Designing a minibinder for a highly charged site on pyruvate kinase

How can a small protein grip a surface crowded with charges of both signs? This site on Alkalihalophilus pyruvate kinase combines strands and loops rich in acidic and basic residues with a helix where leucines and alanines lie among lysines. A charged group pulled out of water needs a partner, while a hydrocarbon side chain needs a close fit.

The target sequence, possibly a single domain of the enzyme: MEKYTVDRIEDGQMAVLLKRDDEKISKDVSLDDLPKGISEGDILSIRFDEQGNIVQAKILKVEKEAALKKANDLLEKLRNKNKKS

The starting design, a 92-residue helical minibinder: GRLLRMIFRIIRRIIFLILRPFFNILFPILLPIIIRELARDEARRNGGPGRLSRRRREDIREGLREILFFIRKPIERIFDRILDRIYDRLSQ

The predicted pose of the binder on its target:
Amino acid sequence: MEKYTVDRIEDGQMAVLLKRDDEKISKDVSLDDLPKGISEGDILSIRFDEQGNIVQAKILKVEKEAALKKANDLLEKLRNKNKKS
Amino acid sequence: GRLLRMIFRIIRRIIFLILRPFFNILFPILLPIIIRELARDEARRNGGPGRLSRRRREDIREGLREILFFIRKPIERIFDRILDRIYDRLSQ
């Protein structure tokens, strides 16, 4: 299974997914093929068959929360650096 | 009608294709700068080798990805709103 970020949801019907280890690779998929309740910015674990069809997809909530924590930690370090100047 | 809706869908795709490369270029420029600055800051405080571990570099990479996504999405939403307003006026 590979990890993707939901980059954009268009017209309530299509999602643009970016591969997390190479964001130059994008896939357009139907929302009907994905778990319900996804939002832009969610991290998905997806398995494709040899034909490129989605056979399994999961929302990785714990991984998203960890990524957000890493973002907040980085912002805090950068903000504290500026205040000491 | 349908033609107008299709035209605006294409316009949105073009705007998206322009915005995403800007941020894709920012990421590989900003990442080494941020890692270097944080490594210097750690070396000043603790007297270390001035290098961050692979795990800490990966954490910074993930954090920067989320930050740039968080900045880009409001910009895209502003463009979406502008296009929706124009579409509504033209579809009357």

All structures and outcomes here come from computed predictions, with nothing measured. Each mutant is made from, and compared with, the best design so far, called the working design. Mutations are always in the binder, and the target's residues are identified as such.

1. The combination R12N, I67Q and D80W appears highly detrimental to predicted binding. The model cannot place this mutant reliably, so only the old contacts guide us. I67, in the binder's second helix, ordinarily rests against target A71, L74 and L75, a nonpolar patch that probably suits glutamine poorly. D80W also removes a salt bridge to target R8, while R12N removes a like charge near it.

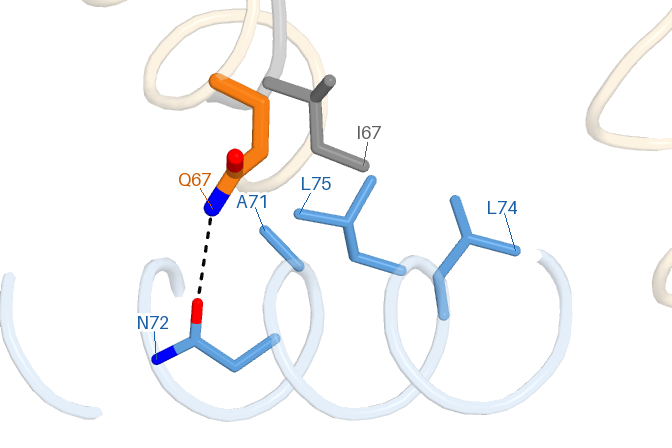
I67Q beside target A71, N72, L74 and L75, with the old side chain gray, the new one orange and target residues blue. Here and below, any dashes link polar atoms that lie close in one sampled model; a bond that most other predictions lack is treated as absent in the text.

2. The interaction made by the R9A, F16V, L64R mutant is predicted to lose strength against the working design. In the first helix, A9 gives up the salt bridge to target D11. F16 covers target D7, R8 and V16, whereas the smaller valine reaches only R8. Position 64 grazes target L74 either way. Lost charge pairing and lost surface could both contribute.

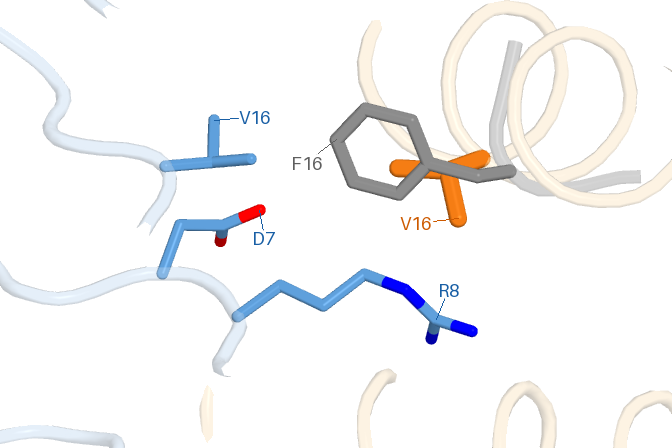
F16V with target D7, R8 and V16.

3. With R20T, L38Q and K73D, predicted binding deteriorates sharply. No dependable complex emerges. Binder K73 normally hydrogen bonds to the backbone of target D7 and pairs with target E40; aspartate cannot donate that bond and would repel E40. The other mutations disturb contacts with target L18 and K77, so the cause remains uncertain.

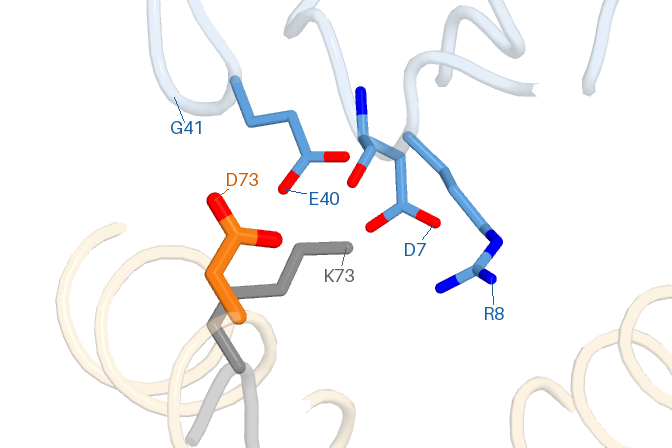
K73D laid onto the earlier design's pose, with target D7, R8, E40 and G41.

4. Together, P28D, R65Q and F69W appear highly beneficial to predicted binding. Binder D28 forms a salt bridge to target K24, where proline had no lasting contact. Q65 keeps the hydrogen bond to the backbone of target R20 without bringing a positive charge beside it, though it loses the salt bridge to target E23. W69 still lies against target E40 and G41, and its ring NH can donate the new hydrogen bond to target D7. Any of these may help, and all three enter the working design.

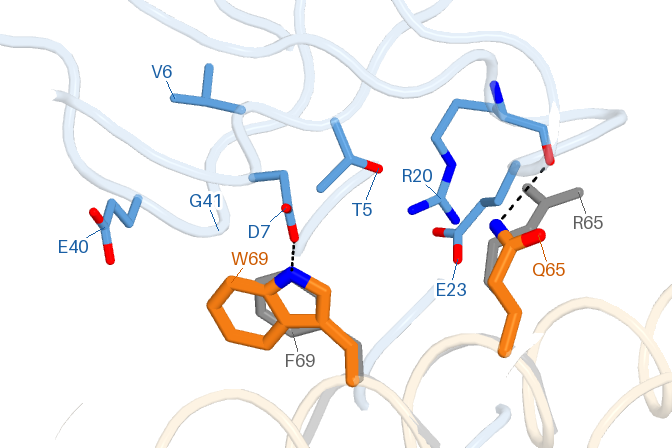
F69W and R65Q with target T5, V6, D7, R20, E23, E40 and G41.

5. The R12Y, I60V, K73Y mutant is expected to lose much of the working design's strength. Its position on the target is unresolved. Tyrosine cannot reproduce K73's salt bridge to target E40, and valine shortens the side chain that meets target L74. Note that both mutants altering K73 so far remove its positive charge, although neither does so in isolation.

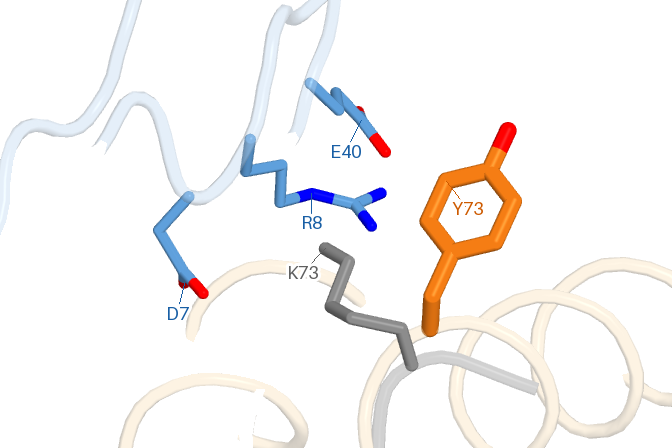
K73Y laid onto the earlier design's pose, with target D7, R8 and E40.

6. With E37K, G63L and F70Q, modelled binding deteriorates greatly. Reversing the charge at 37 ends the salt bridge to target K81, and Q70 only skims target L68, which phenylalanine covered. L63 presses against target K70, A71 and L74 more fully than glycine, but binder I60 loses L74 and L38 loses target K77. Added bulk may be pushing the helices apart.

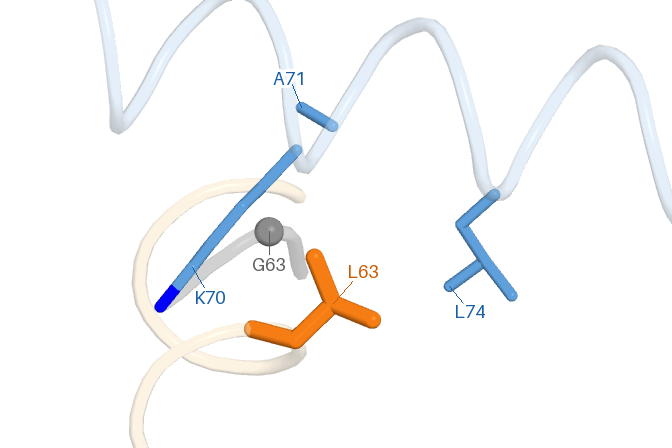
G63L with target K70, A71 and L74.

7. The set D41E, R61K and R77A appears inconsequential for predicted binding. Position 41 has no persistent partner in either form. K61 moves a backbone hydrogen bond from target R20 to target D21. A77 gives up a salt bridge to target E40, which seems dispensable, perhaps because binder K73 also pairs there. The working design stays unchanged.

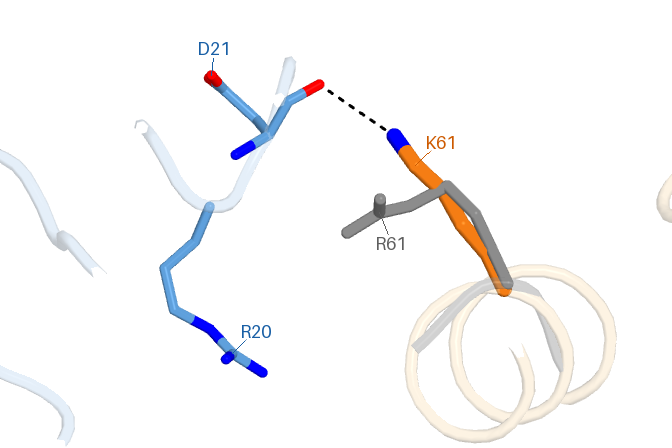
R61K with target R20 and D21.

8. The interaction made by the D59S, Q65Y, F70M mutant loses strength in the prediction. S59 still meets target K70 but cannot form a salt bridge. Y65 stays against target E23 yet lacks the hydrogen bond to the backbone of target R20, and M70 only brushes target L68 and A71. Each position gives something up.

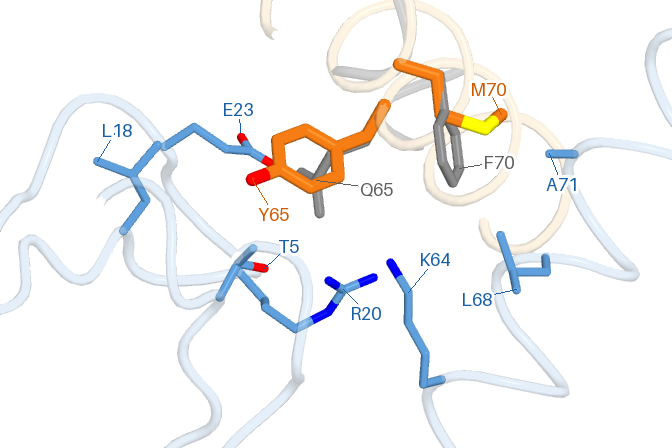
Q65Y and F70M with target T5, L18, R20, E23, K64, L68 and A71.

9. With I34L, E62Q and F70M, computed binding holds steady. L34 sits more snugly against target L78. Q62 trades a salt bridge to target K70 for a hydrogen bond and removes a negative charge near target E63. Since F70M is tolerated here, the loss in mutant 8 more likely comes from position 59 or 65.

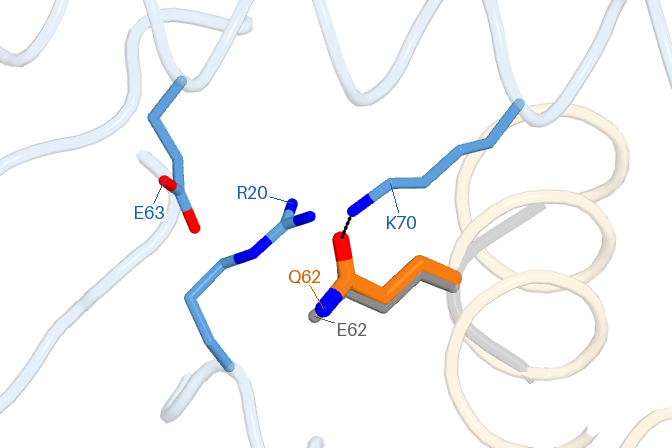
E62Q with target R20, E63 and K70.

10. D41E, D59Y and R61K appear to leave predicted binding unchanged. Y59 loses the salt bridge to target K70 but lies along that lysine and hydrogen bonds to target D73, possibly a fair exchange. K61 again bonds to the backbone of target D21, and E41 just reaches target K81.

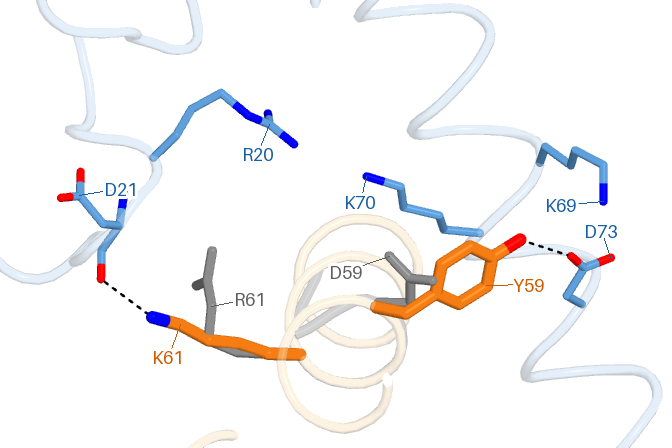
D59Y and R61K with target R20, D21, K69, K70 and D73.

11. The E37D, L38M, G63E mutant makes an interaction predicted to be far weaker than the working design's. D37 still pairs with target K81, and M38 still meets target K77. E63 even adds a salt bridge to K77, but binder D59 loses target K70 and I60 loses target L74. Both replacements of G63 thus coincide with I60 losing its contact, suggesting that the close approach here needs glycine's small size.

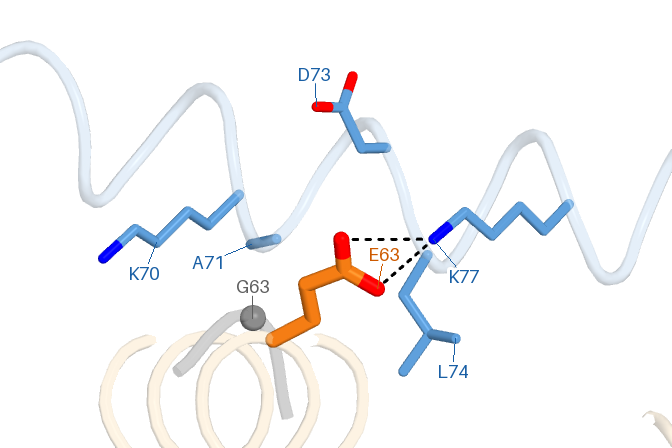
G63E with target K70, A71, D73, L74 and K77.

12. With W69R, D80E and Q92N, predicted binding stays level. R69 exchanges tryptophan's contacts for salt bridges to target D7 and E23 and contact with target T5, at the price of a like charge near target R20. E80 keeps the pairing with target R8, and position 92 stays clear of the target. Two quite different side chains seem acceptable at 69, and both engage D7.

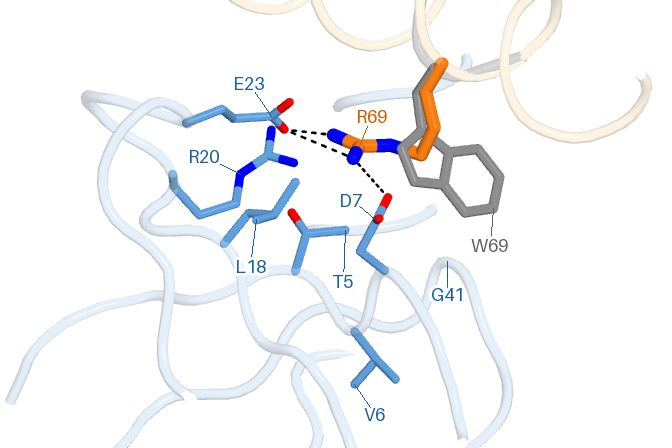
W69R with target T5, V6, D7, L18, R20, E23 and G41.

13. The trio E66Q, F70L and D80E appears neutral for modelled binding. Q66 gives up salt bridges to target R20 and K64 but extends its contact from target A67 to L68 and A71, which may compensate. L70 touches target L68 only lightly, and E80 again pairs with target R8.

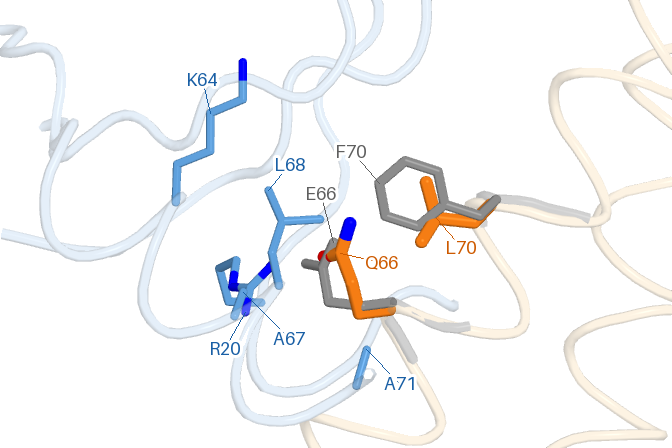
E66Q and F70L with target R20, K64, A67, L68 and A71.

14. The interaction made by the R12Y, E37N, R72Q mutant is expected to weaken drastically. The model finds no trustworthy arrangement. The mutations remove the charges behind two salt bridges, E37 with target K81 and R72 with target D7. R12 has now changed in three poorly placed mutants, though its one contact, a like charge near target R8, does not explain why it would matter.

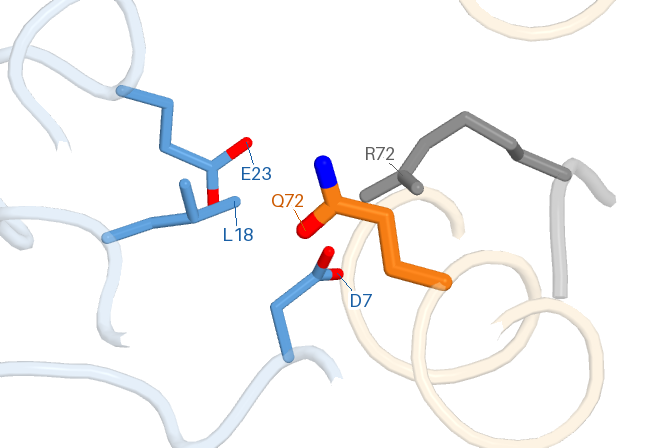
R72Q laid onto the earlier design's pose, with target D7, L18 and E23.

15. With R9K, E62V and P74G, predicted binding improves. K9 pairs with target D11, a contact that R9 no longer holds in the working design. V62 drops the salt bridge to target K70 and the repulsion from target E63, and nestles against target A67 and K70. Glutamine also removed that repulsion without an overall gain, so any benefit here may come from the nonpolar fit. Position 74 has no stable contact before or after. All three mutations are carried forward.

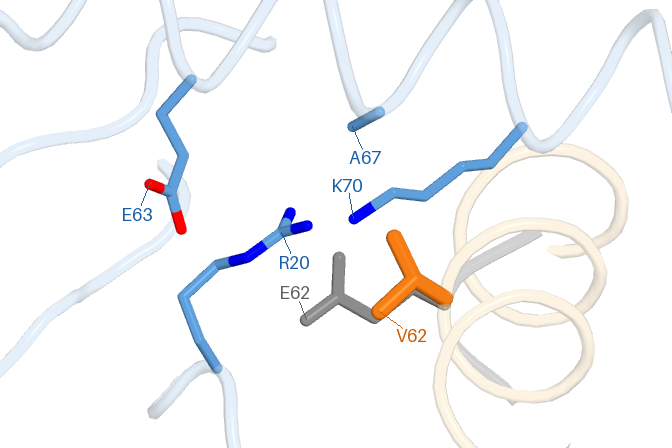
E62V with target R20, E63, A67 and K70.

16. F16A, E37Q and L38I appear to make no difference to predicted binding. A16 retains only a faint contact with target R8. Q37 stays against target K81 without the salt bridge, and I38 still meets target K77, which gains a pairing with binder E42. Neither the ring at 16 nor the charge at 37 seems essential in this background, tempering our reading of mutants 2, 6 and 14.

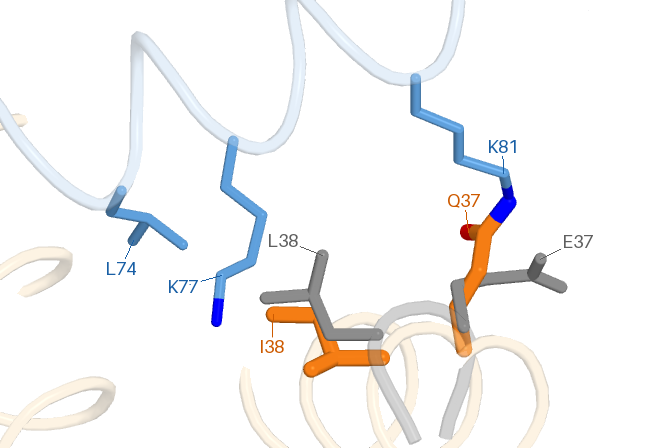
L38I and E37Q with target L74, K77 and K81.

17. The D28E, I67M, K73L mutant loses a great deal of strength in the prediction. Its placement is too uncertain to read new contacts. E28 keeps the charge that pairs with target K24, and M67 remains nonpolar but may fit target A71, L74 and L75 differently. Leucine at 73 can offer neither the hydrogen bond nor the salt bridge, making it a likely suspect.

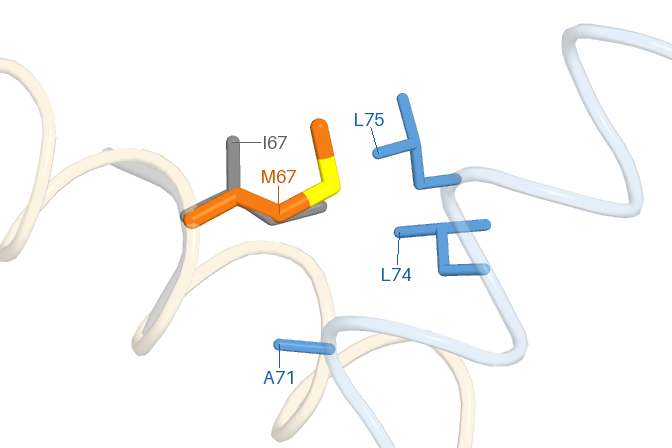
I67M with target A71, L74 and L75.

18. With R45K, K73R and D80S, computed binding holds steady. R73 preserves both the hydrogen bond to the backbone of target D7 and the salt bridge to target E40, supporting the inference that this position needs a positively charged donor. K45 no longer sits near target K84, and S80 loses only a marginal contact with target R8.

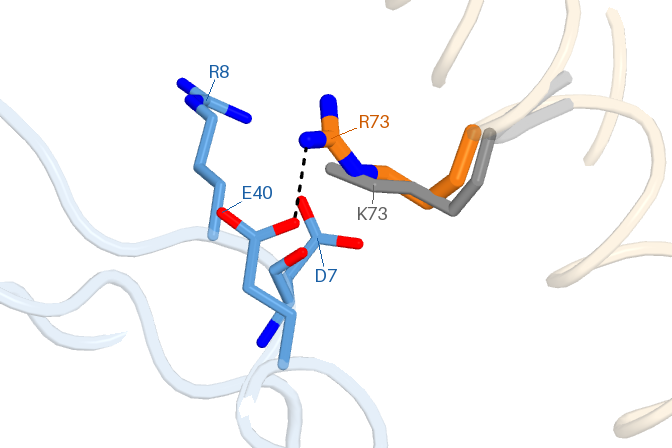
K73R with target D7, R8 and E40.

The best design overall is mutant 15, predicted to bind far better than the start. It carries R9K, P28D, E62V, R65Q, F69W and P74G, and its modelled interface is confident.

Its sequence: GRLLRMIFKIIRRIIFLILRPFFNILFDILLPIIIRELARDEARRNGGPGRLSRRRREDIRVGLQEILWFIRKGIERIFDRILDRIYDRLSQ

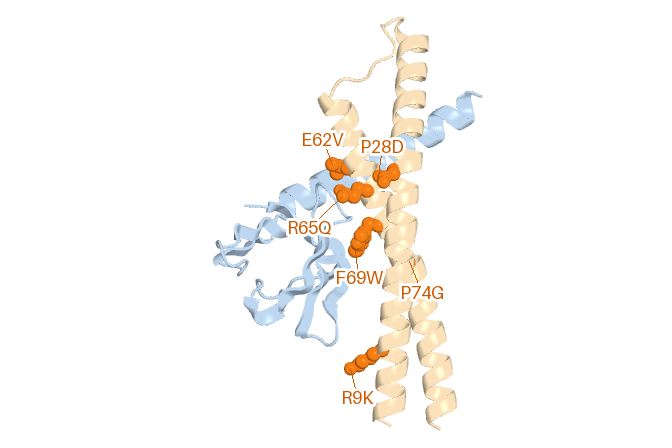
The final complex, with the target pale blue, the binder pale orange and side chains that differ from the start as orange spheres.

What does this target want? Because mutations always come in groups, each preference is an inference. The predictions favor a binder whose second helix carries most of the interface. Against the target's helix, they favor isoleucines at 60 and 67 for the patch around target L74, glycine at 63 to leave room, and valine at 62 beside target A67 and K70. Against the strands and loops, they favor lysine or arginine at 73 for target D7 and E40, tryptophan or arginine at 69 and arginine at 72 for target D7, and glutamine at 65 for the backbone of target R20.

In the first helix, the favored design pairs K9 with target D11 and D28 with target K24, and keeps R12 and either glutamate or glutamine at 37. Binder positions 41, 61, 77 and 80 accept some variation. The predictions argue against bulk at 63, against replacing I67, and against neutral or acidic residues at 73. They also caution against adding a contact that displaces its neighbors.